Client: Which residue stands out at this site?

Consultant: A tryptophan on a short helix of the target, a DUF1036 domain-containing protein from Hyphomicrobiales. Its broad ring lies against the binder, a nanobody. Nothing here is measured in a lab: structures and outcomes alike are computed predictions.

Client: The target sequence is: MAHGGQAEAAFRVCNQSVTLYNVAIGAEIDKKFATEGWWTLPGNTCVTPIKEDLTDLKLRYVYIYATTATGDSAFEGNWDMCVDTKRFKIEKVQDQPWDCWVRGLVQAKFKEVDTGDTGSWTVFIRPDDKP

The starting nanobody is: QVQLVESGGGLVQAGGSLRLSCTASGRTSGIRPAAWFRQAPGKEREFLATVWFSDGKTYYMDSVKGRFTISRDKGKNTVYLQMDSLKPEDTAVYYCTAQSFAGGAQIYWGQGTQVTVSS

A model of the two together, with the target as the first chain:
């Protein structure tokens, strides 16, 4: 090993497109589920929303939401969770189907990512192949 | 930018019905959920019901379930609130709101429409 452990990038999101995305993550840490955003993710860059080893955090499932300035989503998600219009960390994401609305928050569709009980995982936003 | 415009409010006798409309204009392709709220004088704004444009799924607060029906016409970018069996306590300004996922998240509100229910 050249320099000891490679502990910096446990859950990464890498944008392989030229389009700028804003990213939010949902995860349960210490028995508390929270969503957090926004990471600005320019084309051809990466961000690391969760820096700790995923197995140390007991995280198998991480939830991701990513959208452009025009509202196009990078992923098709089926999990309703709350986000805010500004930078946020929201605990207790949703007790009821209407919770985000009454809290003045936005109800977004997150995609579930199964990290397979590995210590690190990278999600890719692929290049748009439209001419 | 999205603009929401409500219409259909007015004066109605108790037991009557009204249908509110909320039409979205501008860049509407990013809109996913929409909802109705109301605010009576001296009270906090109250959430009533929500609908998803994509599949039409709905949810209602207990205070209006069975009397109010939210729906949408995806082709017209319009959300409706059918209000039946109206009571004087339903008197309020009714607001349409919609959420868009542009730039992460955006929230839009209409100007409101007055509903007055007389005895």

How do they meet?

Consultant: Numbering each chain sequentially, not by an antibody scheme, that tryptophan is the target's Trp101. The binder surrounds it with Pro33, Ala35, Phe37, Phe47, Thr97 and Gln99. The binder's CDR2 reaches the target's Trp98 and Lys109, while CDR3 covers the target's Val106. Each step changes the binder and is compared with the best design so far.

Client: Summarise what A34G does to binding.

Consultant: Reduced binding is predicted. Ala34 in CDR1 only grazes the target's Trp101, yet with glycine the complex becomes uncertain. So faint a contact doesn't explain the loss, though glycine may loosen the backbone.

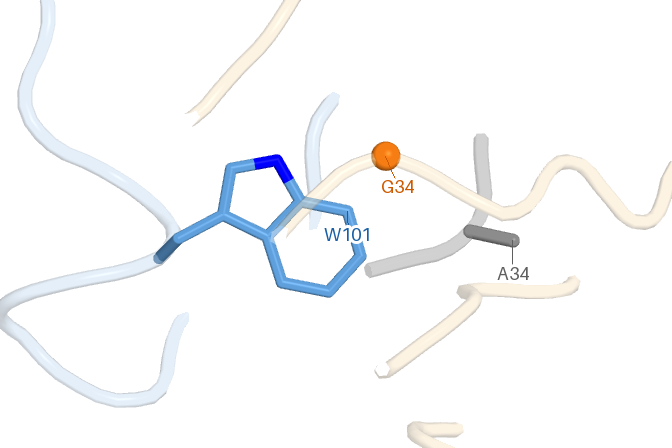
A34G beside the target's Trp101, with the old side chain gray, the new one orange and target residues blue. Each close-up shows one of several predicted models, with close polar atoms joined by dashes; the description keeps to bonds found in a majority of the models.

Client: Would Y59L+A102H be a stronger or a weaker candidate?

Consultant: Weaker, the prediction suggests. Tyr59 in CDR2 lies against the target's Pro97 and Trp98, and Ala102 in CDR3 against the target's Thr70. The variant has no dependable placement. Leucine gives up a flat ring and histidine adds bulk, and either could be responsible.

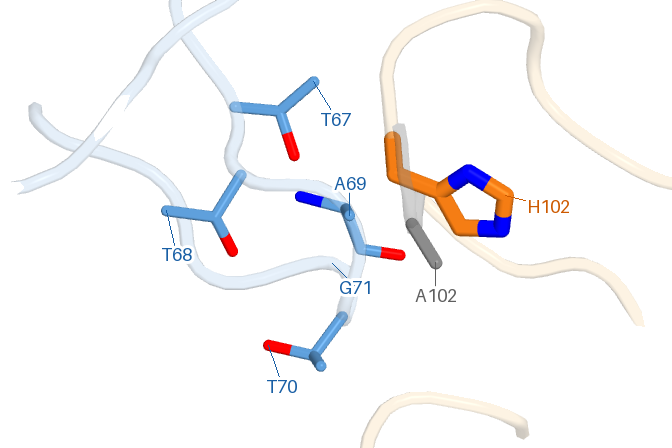
A102H with the target's loop from Thr67 to Gly71.

Client: Could W52Y+A102Y+G104T boost affinity?

Consultant: No, it is predicted to reduce binding. Trp52 in CDR2 rests on the target's Gln107 and Lys109, and tyrosine offers them less surface. The other changes enlarge the binder's Ala102 and Gly104, the latter having no steady target contact. No clear arrangement emerges to separate these effects.

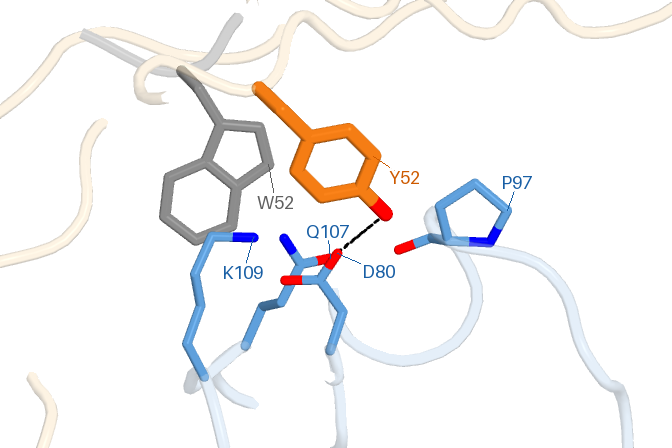
W52Y near the target's Asp80, Pro97, Gln107 and Lys109.

Client: What is the consequence of R32I+Y59R+G104D?

Consultant: Binding is expected to fall. Arg32 in CDR1 just brushes the target's Gly71. The other changes put charges at the binder's Tyr59 and Gly104, and the fit becomes unreliable. Arginine may be a poor substitute for a ring against the target's Pro97 and Trp98, but it isn't tried alone.

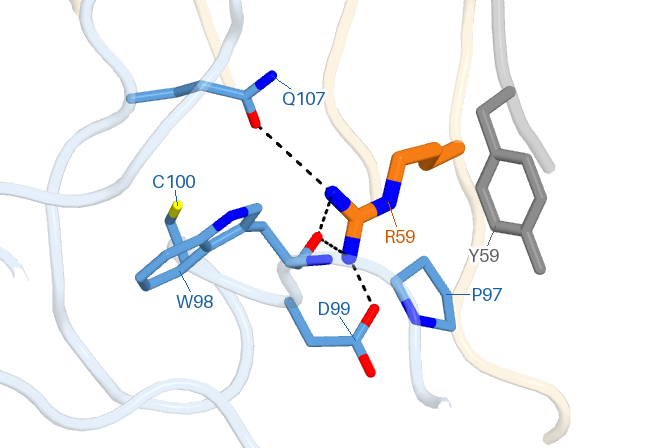
Y59R near the target's Pro97, Trp98 and Gln107.

Client: Is R27V+A35I+F101W stronger or weaker?

Consultant: Weaker, as modelled, with no settled binding position. The binder's Arg27 hardly reaches the target's Ala69. However, Ala35 in CDR1 sits against the target's Trp101, and Phe101 in CDR3 against the target's Tyr65, Val106 and Ala108. Enlarging both side chains may crowd surfaces that already meet.

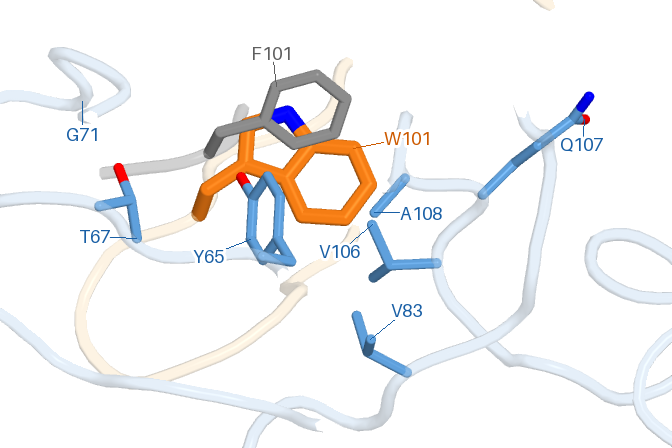
F101W laid onto the earlier design's pose, near the target's Tyr65, Val106 and Ala108.

Client: Could W52R improve binding?

Consultant: No, the prediction is weaker binding. The binder's Trp52 covers the target's Gln107 and Lys109, whereas the arginine variant finds no convincing fit. This change comes alone, so the position matters. Presumably a broad ring suits those long side chains better than a positive charge beside lysine.

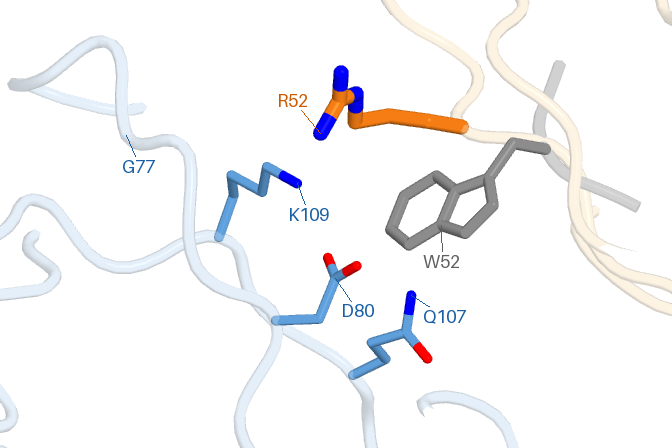
W52R near the target's Asp80, Gln107 and Lys109.

Client: Sum up R32L+A105N.

Consultant: Lower affinity is predicted. The binder's Arg32 has only its faint touch on the target's Gly71 to lose, while Ala105 in CDR3 nestles against the target's Thr85 and Val106. The resulting complex is doubtful. Asparagine may be too large or polar there, though the leucine could also contribute.

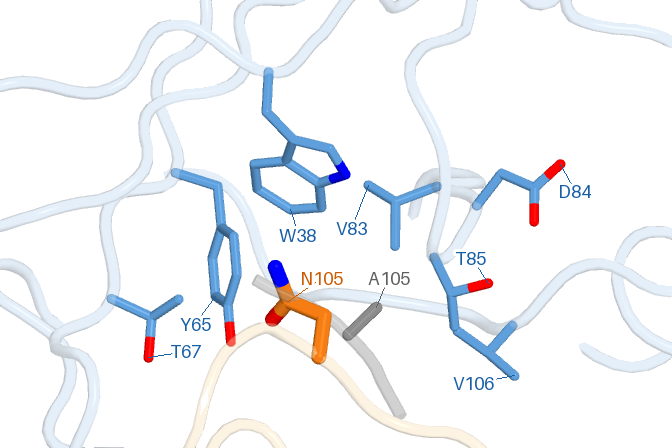
A105N near the target's Trp38, Val83, Thr85 and Val106.

Client: Would W52D+T97I+Q99Y make a stronger or a weaker candidate?

Consultant: A weaker one, by prediction, and its placement is unresolved. Aspartate removes the binder's Trp52 ring. In CDR3, Thr97 and Gln99 both touch the target's Trp101, and Gln99 also hydrogen-bonds to the target's backbone at Leu105 and Gln107. Bulkier replacements may not fit there, but the lost ring might be explanation enough.

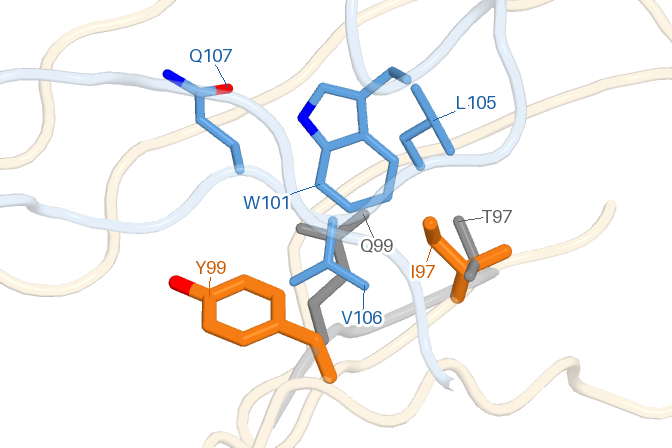
Q99Y and T97I laid onto the earlier design's pose, near the target's Trp101, Leu105, Val106 and Gln107.

Client: Might P33V+Y59V+A102F raise affinity?

Consultant: No, computed binding drops. The binder's Pro33 touches the target's Trp101, Tyr59 the target's Pro97 and Trp98, and Ala102 the target's Thr70. None of these contacts can be trusted afterwards. Losing Tyr59 and enlarging Ala102 each recur in weaker variants, though always alongside other changes.

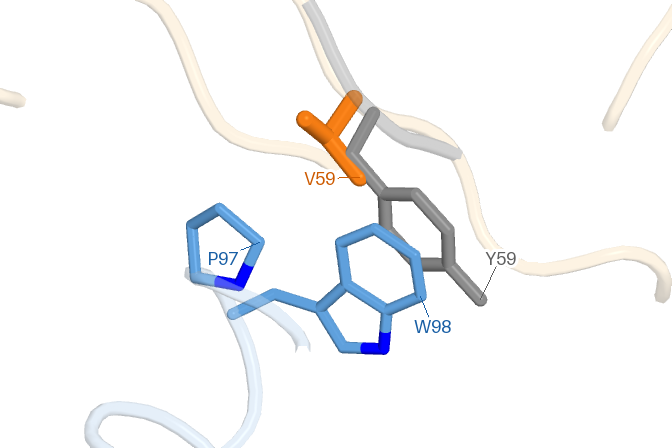
Y59V beside the target's Pro97 and Trp98.

Client: What does P33G+W52R mean for binding?

Consultant: A predicted reduction. The changes remove the binder's proline ring from the target's Trp101 and its tryptophan from the target's Gln107 and Lys109, leaving the docking uncertain. Since W52R is unfavorable alone, this says little about the glycine.

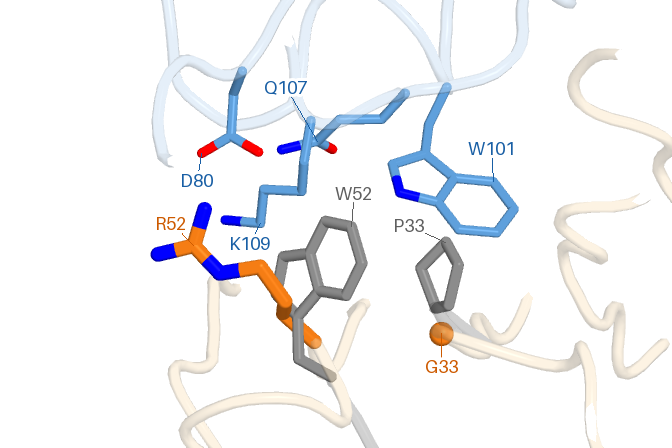
W52R and P33G laid onto the earlier design's pose, near the target's Trp101, Gln107 and Lys109.

Client: Does Q99M+F101S come out stronger or weaker?

Consultant: Weaker in the prediction, with no reliable complex. Methionine cannot reproduce the hydrogen bonds of the binder's Gln99, and serine offers little nonpolar surface to the target's Tyr65, Val106 and Ala108. Either could matter. The starting nanobody remains the best design so far.

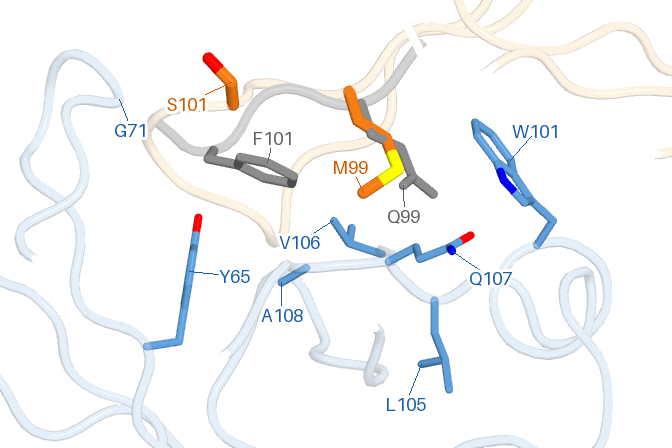
F101S and Q99M laid onto the earlier design's pose, near the target's Tyr65, Trp101, Val106 and Ala108.

Client: Could S29F+Q99A boost binding?

Consultant: Yes, it is predicted to. Ser29 in CDR1 has no steady contact, whereas phenylalanine lies on the target's Thr70. The binder's Ala99 keeps touching the target's Val106 but gives up the glutamine's hydrogen bonds and its contact with the target's Trp101. The binder's Ala105 also gains the target's Trp38.

The new ring may add useful packing, or the smaller residue may let CDR3 settle. Neither is isolated, and both carry forward.

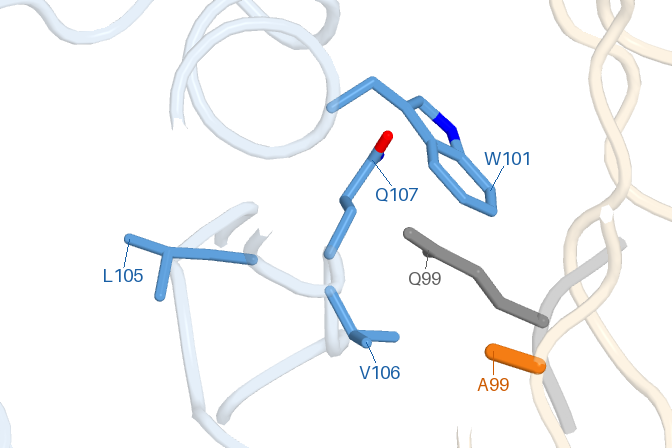
Q99A near the target's Trp101, Leu105, Val106 and Gln107.

Client: Summarise the effect of A35M+F101Q on that design.

Consultant: Greatly reduced binding is predicted. The binder's Phe101 now contacts the target's Thr67 and Val83 as well as Tyr65, Val106 and Ala108. Glutamine may be too polar for that patch, and methionine too long for the binder's position 35, against the target's Trp101. No credible fit remains.

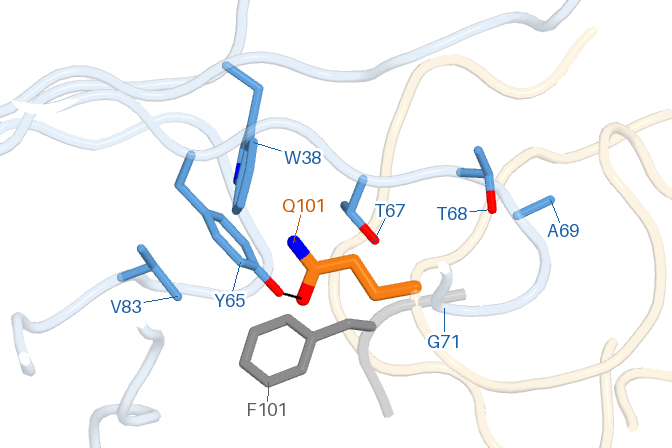
F101Q near the target's Trp38, Tyr65, Thr67 and Val83.

Client: Would G103V+Q106D be stronger or weaker?

Consultant: Far weaker, as computed, and the complex is poorly defined. Gly103 in CDR3 makes a backbone-to-backbone hydrogen bond with the target's Thr68, while the binder's Gln106 only skims the target's Thr85. Valine may obstruct the close approach glycine allows, although the added negative charge cannot be excluded.

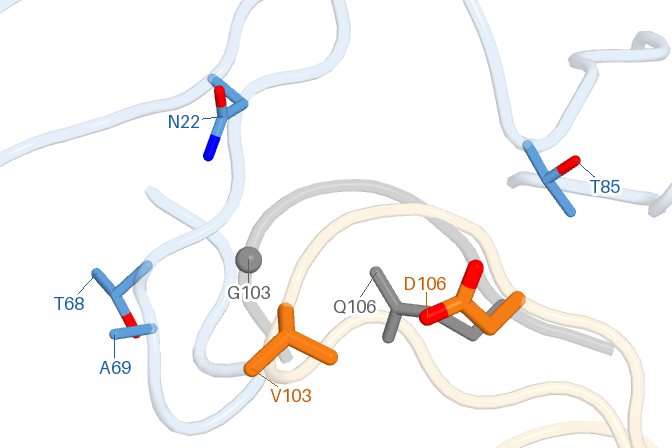
G103V and Q106D laid onto the earlier design's pose, near the target's Asn22, Thr68, Ala69 and Thr85.

Client: Could A99Q+F101Y+I107P strengthen binding?

Consultant: No, a large loss is predicted. In the binder, glutamine returns beside the target's Val106, and the ring at position 101 gains a hydroxyl in largely nonpolar surroundings. Proline replaces Ile107, which touches the target's Thr85 and Val106, and may distort the end of CDR3. With no trustworthy arrangement, the causes stay entangled.

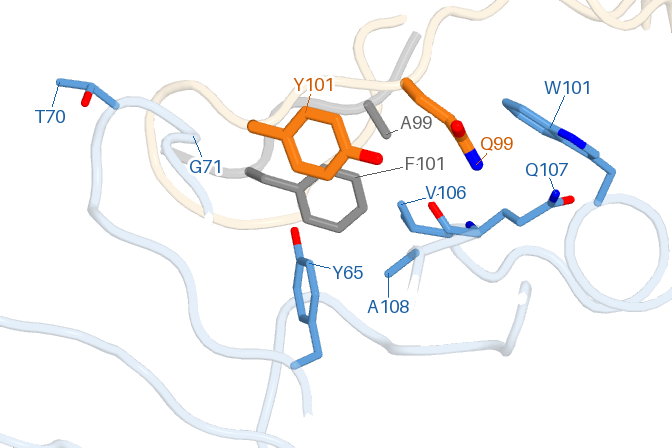
F101Y and A99Q near the target's Tyr65, Trp101, Val106 and Ala108.

Client: What follows from A35N?

Consultant: Sharply reduced binding, according to the prediction. The binder's Ala35 presses its methyl group against the target's Trp101, and asparagine alone is enough to leave the docking unresolved. The spot probably needs something small, which also fits the weaker variants containing isoleucine and methionine there.

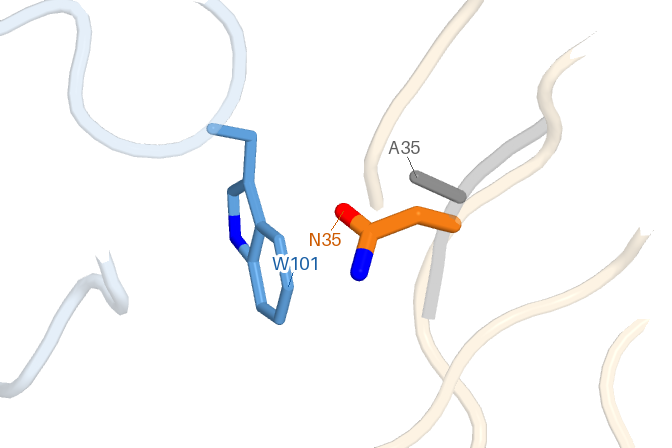
A35N beside the target's Trp101.

Client: Is F101L a stronger or a weaker candidate?

Consultant: Much stronger, the prediction says. Like phenylalanine, leucine contacts the target's Tyr65, Val106 and Ala108, and its backbone hydrogen-bonds to the target's Thr67. It stops packing against the target's Thr67 and Val83.

Nearby, the backbone of the binder's Gly103 gains a hydrogen bond to the target's Asn22. The binder's Ala105 trades the target's Trp38 for Val106, and its Ile107 trades the target's Thr85 for Leu105. A more compact nonpolar side chain seems to let the loop seat better. This change is the only one made, so it earns the credit and carries forward.

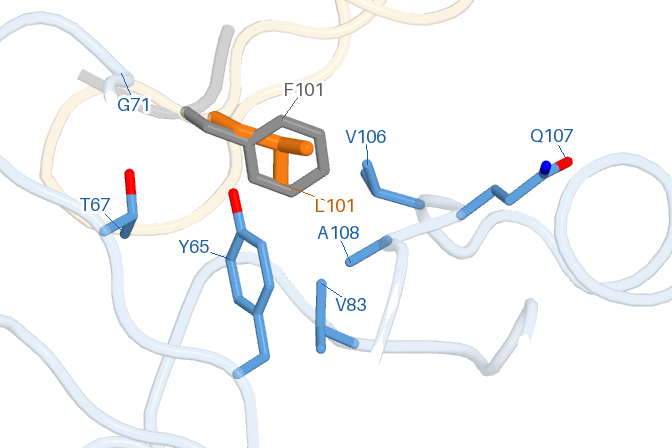
F101L near the target's Tyr65, Thr67, Val106 and Ala108.

Client: Could R32K+P33G+I107R boost affinity?

Consultant: Yes, stronger binding is predicted. The binder's Arg32 by now hydrogen-bonds to the target's backbone at Gly71, and lysine preserves that. The binder's Gly33 only grazes the target's Trp101, while its Ala99 gains contact with that ring and its Ala105 reaches the target's Asp84.

The binder's Arg107 keeps isoleucine's contacts with the target's Leu105 and Val106, extends to Trp101 and Gly104, and hydrogen-bonds to the target's backbone at Trp101 and Leu105. Arginine can pack with its stem while its tip donates to backbone carbonyls. That is a plausible source of the gain, but the changes come together, and all are kept.

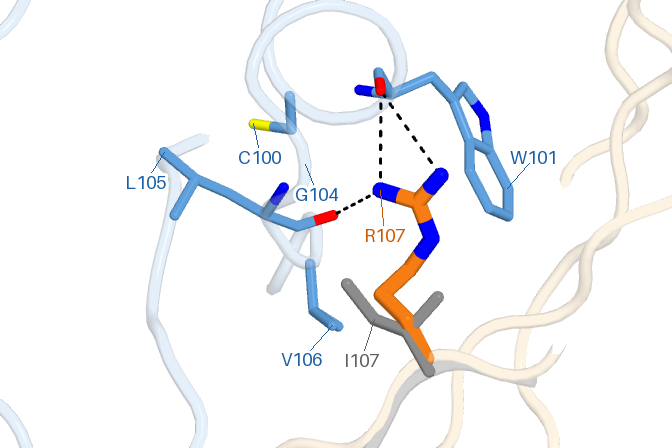
I107R near the target's Trp101, Gly104, Leu105 and Val106.

Client: Which design is best overall?

Consultant: The one combining S29F+R32K+P33G+Q99A+F101L+I107R. Its modelled interface is confident, and it is predicted to bind far better than the start: QVQLVESGGGLVQAGGSLRLSCTASGRTFGIKGAAWFRQAPGKEREFLATVWFSDGKTYYMDSVKGRFTISRDKGKNTVYLQMDSLKPEDTAVYYCTAASLAGGAQRYWGQGTQVTVSS

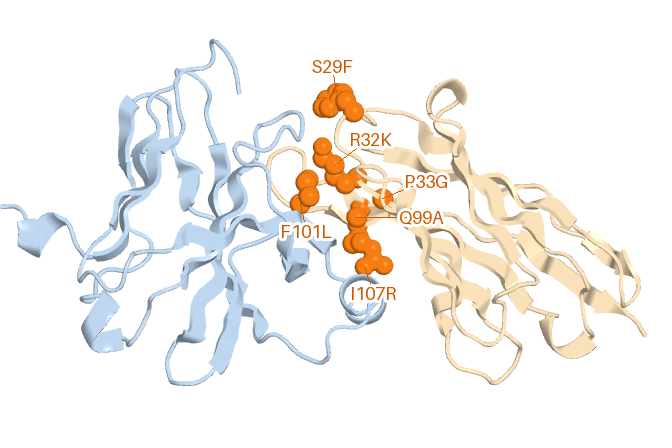
The whole final complex, with the target pale blue, the binder pale orange and side chains differing from the start as orange spheres.

Client: So what does this target want from a binder?

Consultant: The predictions favor a close enclosure for the target's Trp101: the binder's small Ala35 and Ala99, aromatic Phe37 and Phe47, and Thr97, with a hydrogen bond from Thr50. They favor the binder's Trp52 against the target's Gln107 and Lys109, and leucine at binder position 101 against the target's Tyr65, Val106 and Ala108.

Support is less direct for the binder's Tyr59 on the target's Pro97 and Trp98, Phe29 on the target's Thr70, and Lys32 and Arg107 bonding to the target's backbone. The same goes for keeping the binder's Ala102, Gly103 and Ala105 small.

The clearest binder changes to avoid are glycine at 34, asparagine at 35 and arginine at 52. Larger or more polar residues at 101 also appear only in variants predicted to be weaker, though never alone.